How does a binder grip a surface that is greasy and polar at once? The target here is a DUF4926 domain-containing protein from Bacteria, and the site sits mostly on its strands. I28, I40 and M43 offer grease, H29 and H31 offer rings that can also hydrogen bond, and E4 and E45 carry negative charge. A nearby loop, R32 to S34, adds a positive charge and polar groups. A good binder has to cover the grease without leaving the polar groups unsatisfied.

The binder is an antibody Fv, made of a VH and a VL chain, each numbered straight along its sequence. All structures and binding outcomes here are computer predictions, not laboratory results.

Target sequence: MIAEHAYAVLTRDMPEHGLASGDVGVVIHIHRQSGKDEPIGYMLELFTVDGRSIGEVSVPADAVRAVNDNDRVQVRPVAAE

Starting binder, the first parent: VH: QVQLVQSGAEVKKPGSSVKVSCKASGGTLFNTEASWVRQAPGQGLEWMGWILSDFGITNYAQKFQGRVIITADESSNTAYMELNSLKSEDTAVYYCAKHVIQSVYKGGKKIYEQDYIWGQGTMVTVSS VL: DIVLTQTPLSLPVSLGDQASISCRSSQSLLDDDGYYQLHWYLQKPGQSPKLLIYKGPNRVSGVPDRFSGSGSGTDFTLKISRVEAEDLGVYFCSQNYDSTDATFGAGTKLELK

Each round tries one mutation on the current parent, and a mutation is kept only if it is predicted to improve binding.

We begin in the third VH loop, where I101 packs against I28 and H29 of the target. Is the VH I to V variant at position 101 predicted to improve on the parent?

No, it comes out about on par, and the parent stays. V101 still covers I28 and H29 and also reaches M43, while VH F55 loses its packing on I40. Valine is only slightly smaller and just as greasy, which probably explains the small effect.

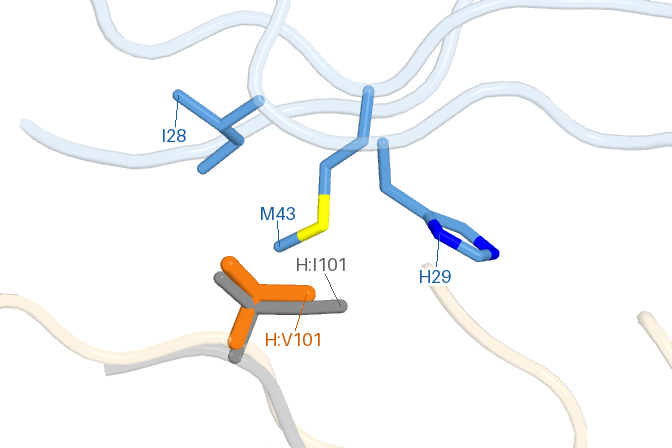
VH I to V at position 101, with target residues I28, H29 and M43 (old side chain gray, new one orange, target blue). Throughout, dashed lines are the polar contacts of just the one model drawn; a bond that most other predictions lack is treated as absent in the text.

In the third VL loop, T100 hydrogen bonds to S34 of the target. Is T to S at position 100 likely to make the binder stickier?

No, the predicted stickiness is about unchanged, and the parent stays. S100 makes the same hydrogen bond to S34. Both side chains carry a hydroxyl, so the methyl group that serine lacks seems to matter little here.

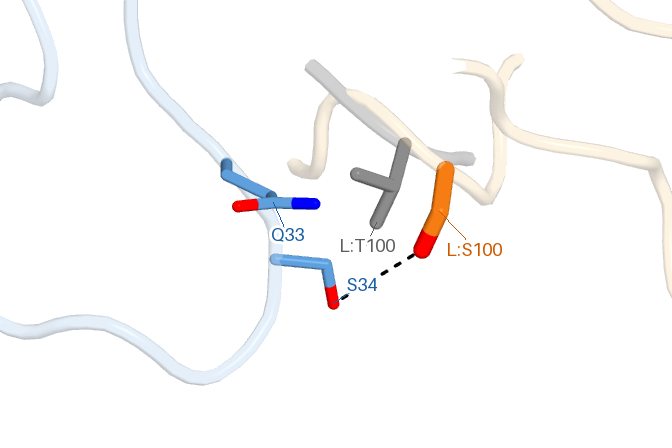
VL T to S at position 100, with target residues Q33 and S34.

Back in the third VH loop, Y112 packs on I28 and E45 of the target and also hydrogen bonds to E45. What does Y to F at position 112 do to the predicted affinity?

It lowers it, so the parent stays. F112 packs on H5 and I28, but the hydrogen bond to E45 is gone. Phenylalanine keeps the ring and loses the hydroxyl, so the likely cost is a polar partner for that glutamate.

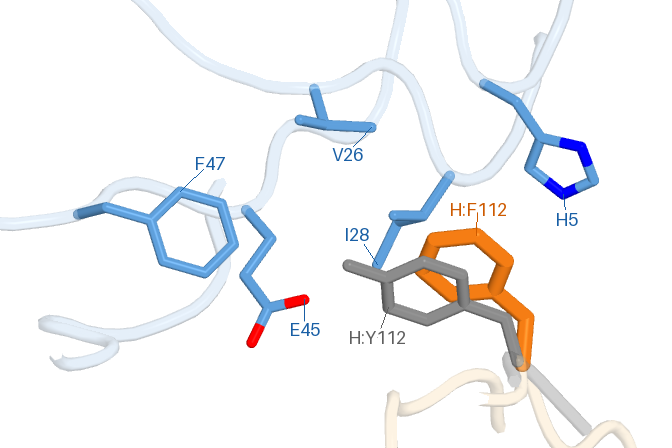
VH Y to F at position 112, with target residues H5, V26, I28, E45 and F47.

VL D98 packs on S34 of the target and hydrogen bonds to it. Is the modelled binder improved by D to G at position 98?

It appears not; nothing much changes, and the parent stays. G98 has no side chain to replace those contacts and only comes near R32. Elsewhere, VH E33 gains hydrogen bonds to H29 and H31, while VH I57 loses its packing on I40. The gains may offset the losses, which would make D98 a dispensable contact.

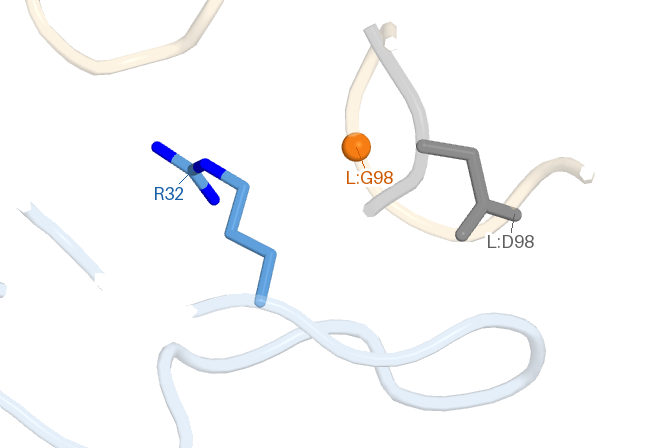
VL D to G at position 98, with the old binder laid onto the new pose and target residue R32 drawn.

VH W50, in the second loop, has no steady contact with the target. Is the W to E variant at position 50 predicted to beat the parent?

Yes, it is a predicted improvement, and W50E becomes part of the new parent. E50 makes no steady contact either. Around it, VH E33 now packs on H29 and hydrogen bonds to H29 and H31, while the backbone hydrogen bond from VH N31 to H31 and the one from VL D98 to S34 disappear. The contacts don't settle the reason: E33 gained the same hydrogen bonds in the previous round without a predicted benefit. Swapping a bulky ring for a smaller, charged side chain may help indirectly, but that is a guess.

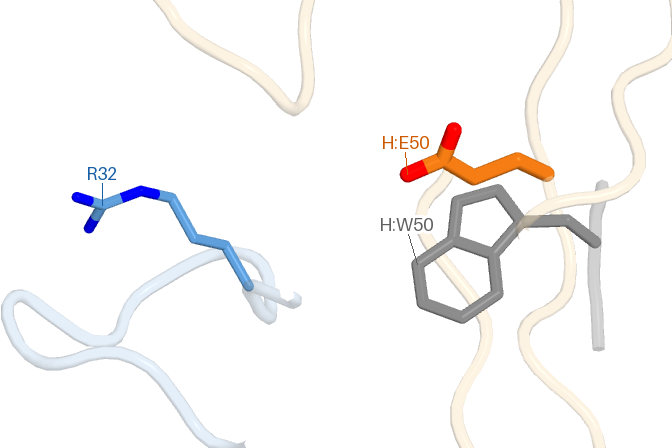
VH W to E at position 50, with target residue R32.

In the first VL loop, Y35 hydrogen bonds to H5 of the target. Is Y to N at position 35 likely to make the binder stickier?

No, it is predicted to be less sticky, and the parent stays. N35 loses the bond to H5 and sits only loosely near E4. Asparagine is polar too, but it is shorter and has no ring, so it probably can't fill tyrosine's place.

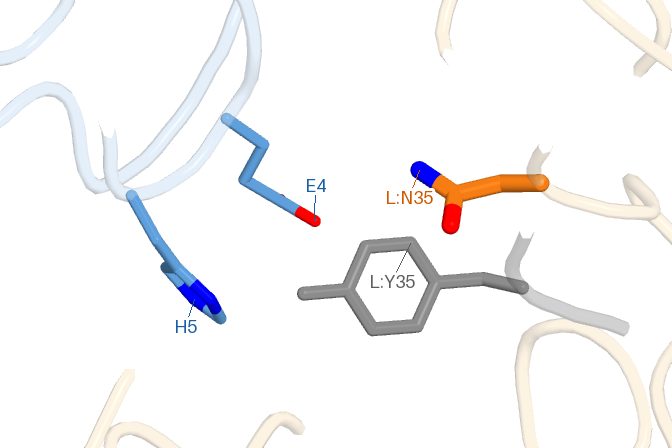
VL Y to N at position 35, with target residues E4 and H5.

VH position 101 returns, with I101 still packing on I28 and H29. What does I to L do to the predicted affinity this time?

It lowers it, and the parent stays. That is a puzzle, because L101 packs on the same two residues and VL Y35 even gains packing on H5. The contact pattern doesn't explain the drop. One possibility is shape: isoleucine and valine both branch right next to the backbone, while leucine branches one carbon further out.

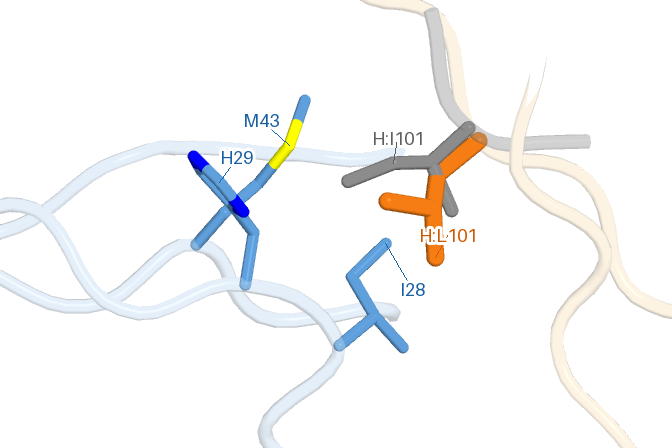
VH I to L at position 101, with target residues I28, H29 and M43.

VL D33 packs on A3 of the target and hydrogen bonds to the backbone of E4, yet its negative charge also lies close to the negative charge of E4. Is the modelled binder improved by D to S at position 33?

It appears so, and D33S joins W50E in the new parent. S33 keeps the hydrogen bond to the E4 backbone and packs on both A3 and E4. Nearby, VL D32 now packs on M1, though VL D31 brings its own negative charge close to E4. The likely gain is a useful hydrogen bond kept without the repulsion that came with D33.

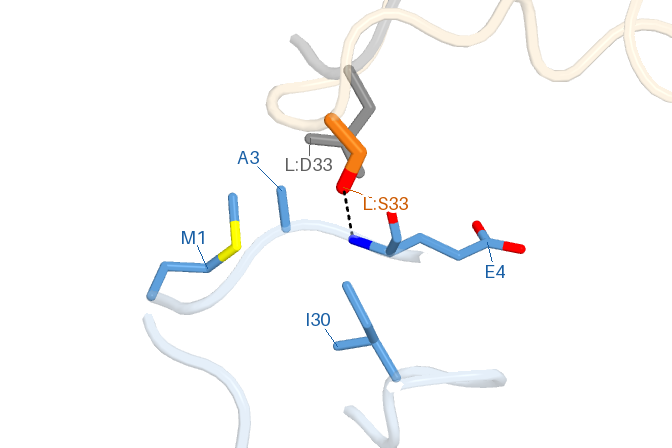
VL D to S at position 33, with target residues M1, A3, E4 and I30.

VH F30 has no steady contact with the target. Is the F to R variant at position 30 predicted to improve on the parent?

No, it is about on par, and the parent stays. R30 only hovers near H17. VH N31 gains backbone hydrogen bonds to H31 and S58 of the target and packs on M43, but VH E33 loses its bond to H31 and VH F55 loses its packing on P60. These shifts may roughly cancel.

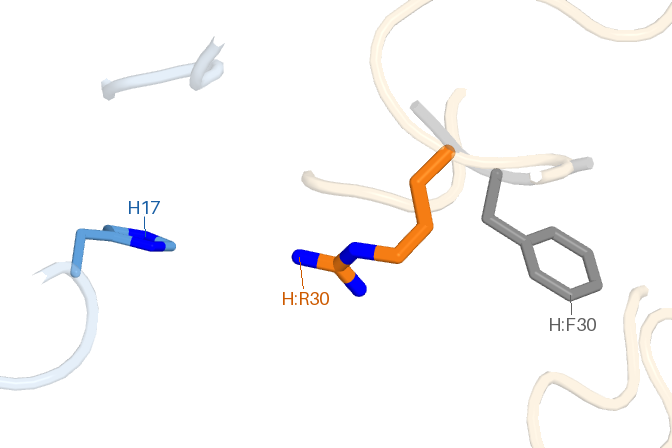
VH F to R at position 30, with target residue H17.

VH E33 now packs on H29 of the target and hydrogen bonds to both H29 and H31. Is E to A at position 33 likely to make the binder stickier?

No, likely less sticky, and the parent stays. A33 makes no steady contact, and packing also goes from VH F55 on P60 and from VH N59 on Q33. Alanine has no polar group to offer the two histidines, which probably accounts for much of the loss.

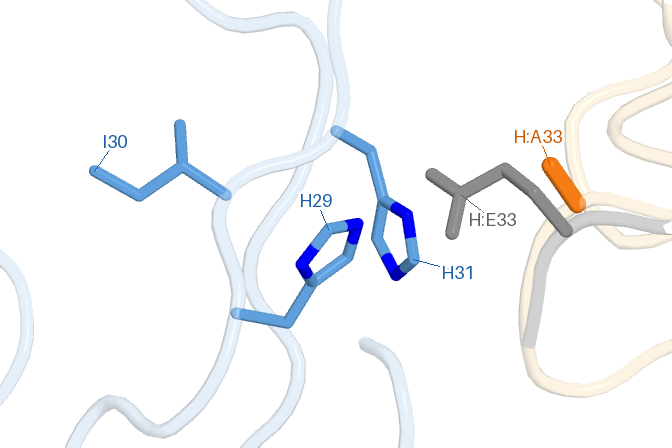
VH E to A at position 33, with target residues H29, I30 and H31.

VL P57, in the second loop, has no steady contact with the target. What does P to S at position 57 do to the predicted affinity?

It leaves it about unchanged, and the parent stays. S57 doesn't touch the target either. The position is probably too far from the surface for this swap to count.

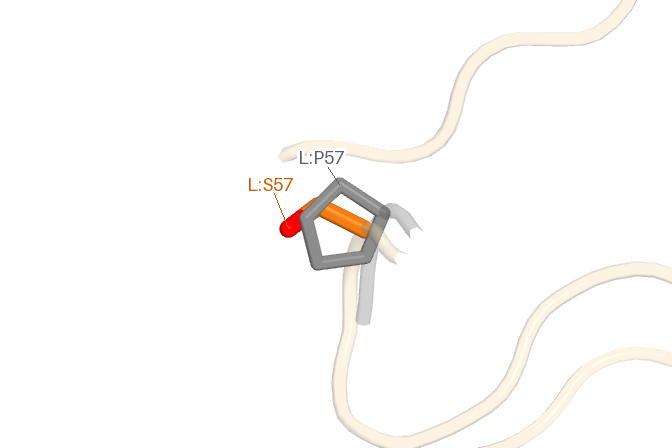
VL P to S at position 57, where no target residue is close enough to be drawn.

VH N31 lies near M43 and S58 of the target without a firm contact to either. Is the modelled binder improved by N to H at position 31?

It appears not; the prediction is about level, and the parent stays. The new VH histidine hydrogen bonds to S58 through its backbone. Since its side chain adds no firm contact, the identity of the residue may matter little here.

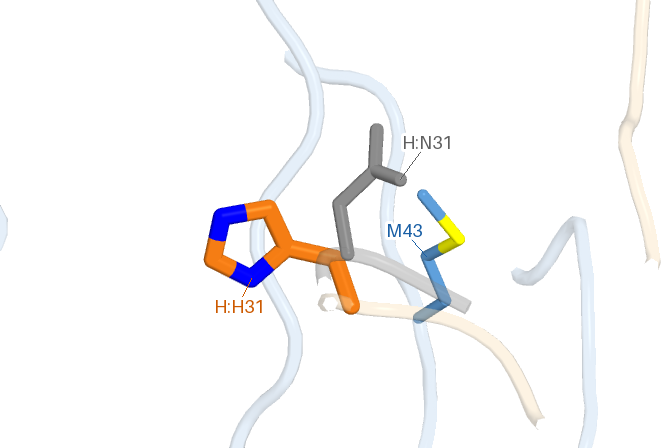
VH N to H at position 31, with target residue M43.

VH E33 comes up again, still packing on H29 and hydrogen bonding to H29 and H31. Is the E to D variant at position 33 predicted to beat the parent?

No, it is a predicted step backward, and the parent stays. D33 only comes near H29, its hydrogen bonds are gone, and VH F55 loses its packing on P60. Aspartate has the same charge but is one carbon shorter, so reach seems to matter as well as charge.

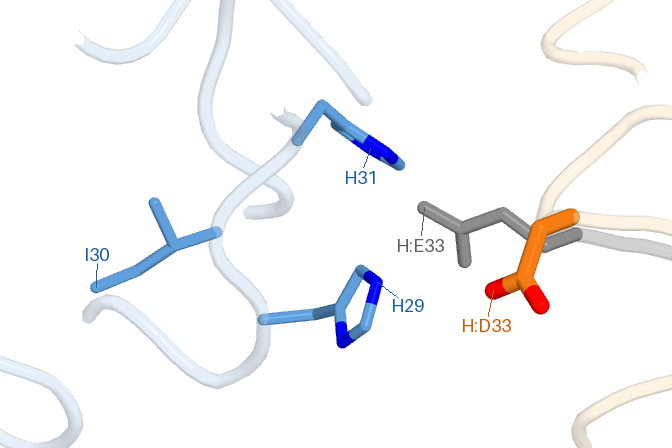
VH E to D at position 33, with target residues H29, I30 and H31.

In the second VH loop, the N59 side chain hydrogen bonds to the backbone of R32 and S34 and packs on Q33. Is N to H at position 59 likely to make the binder stickier?

No, it is predicted to be far less sticky, and the parent stays. H59 packs on S34 but makes neither hydrogen bond. VH Q114 gains one to E4, while VH T32 loses its packing on M43 and VH E33 its bond to H31. The larger ring probably can't stand in for asparagine's compact amide.

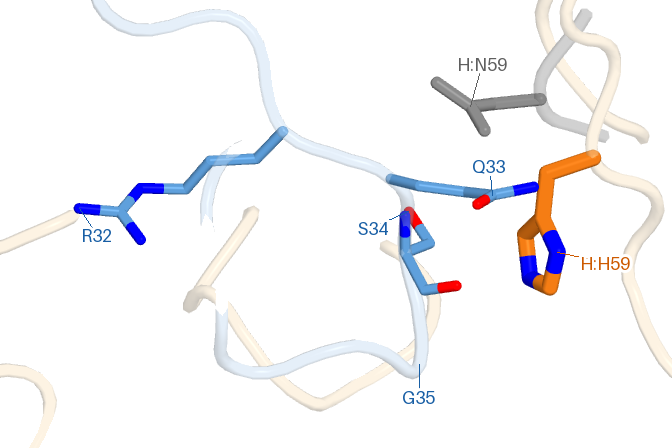
VH N to H at position 59, with target residues R32, Q33, S34 and G35.

The same asparagine, with the same contacts, faces one more swap. What does N to Y at position 59 do to the predicted affinity?

It lowers it by a large margin, and the parent stays. Y59 packs on Q33 and S34, but again both backbone hydrogen bonds are lost, along with the packing of VH I57 on Q33. VL D31 gains a salt bridge with R32 and VL S99 a hydrogen bond to its backbone, yet neither rescues the prediction. Extra ring surface does not seem to replace the lost bonds.

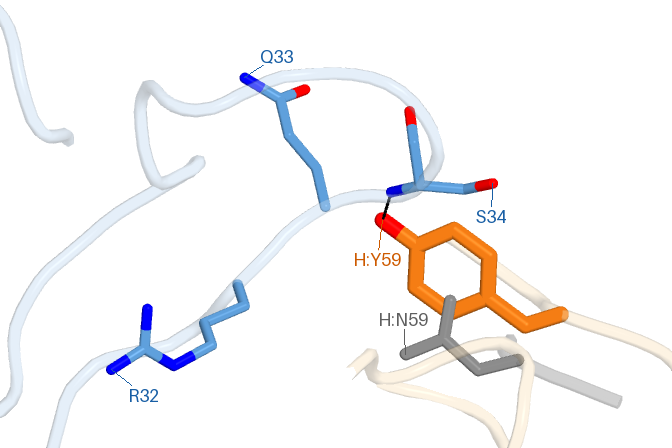
VH N to Y at position 59, with target residues R32, Q33 and S34.

The best design is therefore the parent carrying VH W50E and VL D33S. It is predicted to bind far better than the starting binder, with moderate confidence in the modelled interface.

Best design: VH: QVQLVQSGAEVKKPGSSVKVSCKASGGTLFNTEASWVRQAPGQGLEWMGEILSDFGITNYAQKFQGRVIITADESSNTAYMELNSLKSEDTAVYYCAKHVIQSVYKGGKKIYEQDYIWGQGTMVTVSS VL: DIVLTQTPLSLPVSLGDQASISCRSSQSLLDDSGYYQLHWYLQKPGQSPKLLIYKGPNRVSGVPDRFSGSGSGTDFTLKISRVEAEDLGVYFCSQNYDSTDATFGAGTKLELK

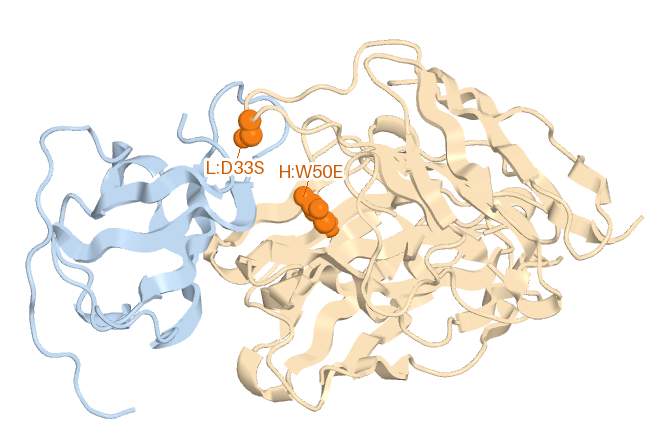
The whole complex, with the target in pale blue, the binder in pale orange and the side chains that differ from the start as orange spheres.

What does this target want from a binder? The predictions favor a compact amide at VH 59, where asparagine holds the loop backbone at R32 and S34 and both ring replacements cost a lot. They favor glutamate at VH 33, long enough to reach H29 and H31. They favor tyrosine at VH 112, whose hydroxyl serves E45, and tyrosine at VL 35, beside H5. At VH 101, isoleucine or valine suits the greasy patch at I28 better than leucine, though the contacts don't show why.

Near E4, a small polar side chain such as serine at VL 33 looks better than another negative charge. Glutamate at VH 50 is favored over tryptophan, for reasons that remain unclear. VH F55 covers much of the strand surface, and VH K110 and VL K55 pair with E45 and E4; these contacts look valuable but are untested here. The swaps tried at VH 30 and 31 and VL 57, 98 and 100 change little. The things to avoid are shortening E33, trading hydrogen bonds for bulk at N59, and crowding E4 with like charge.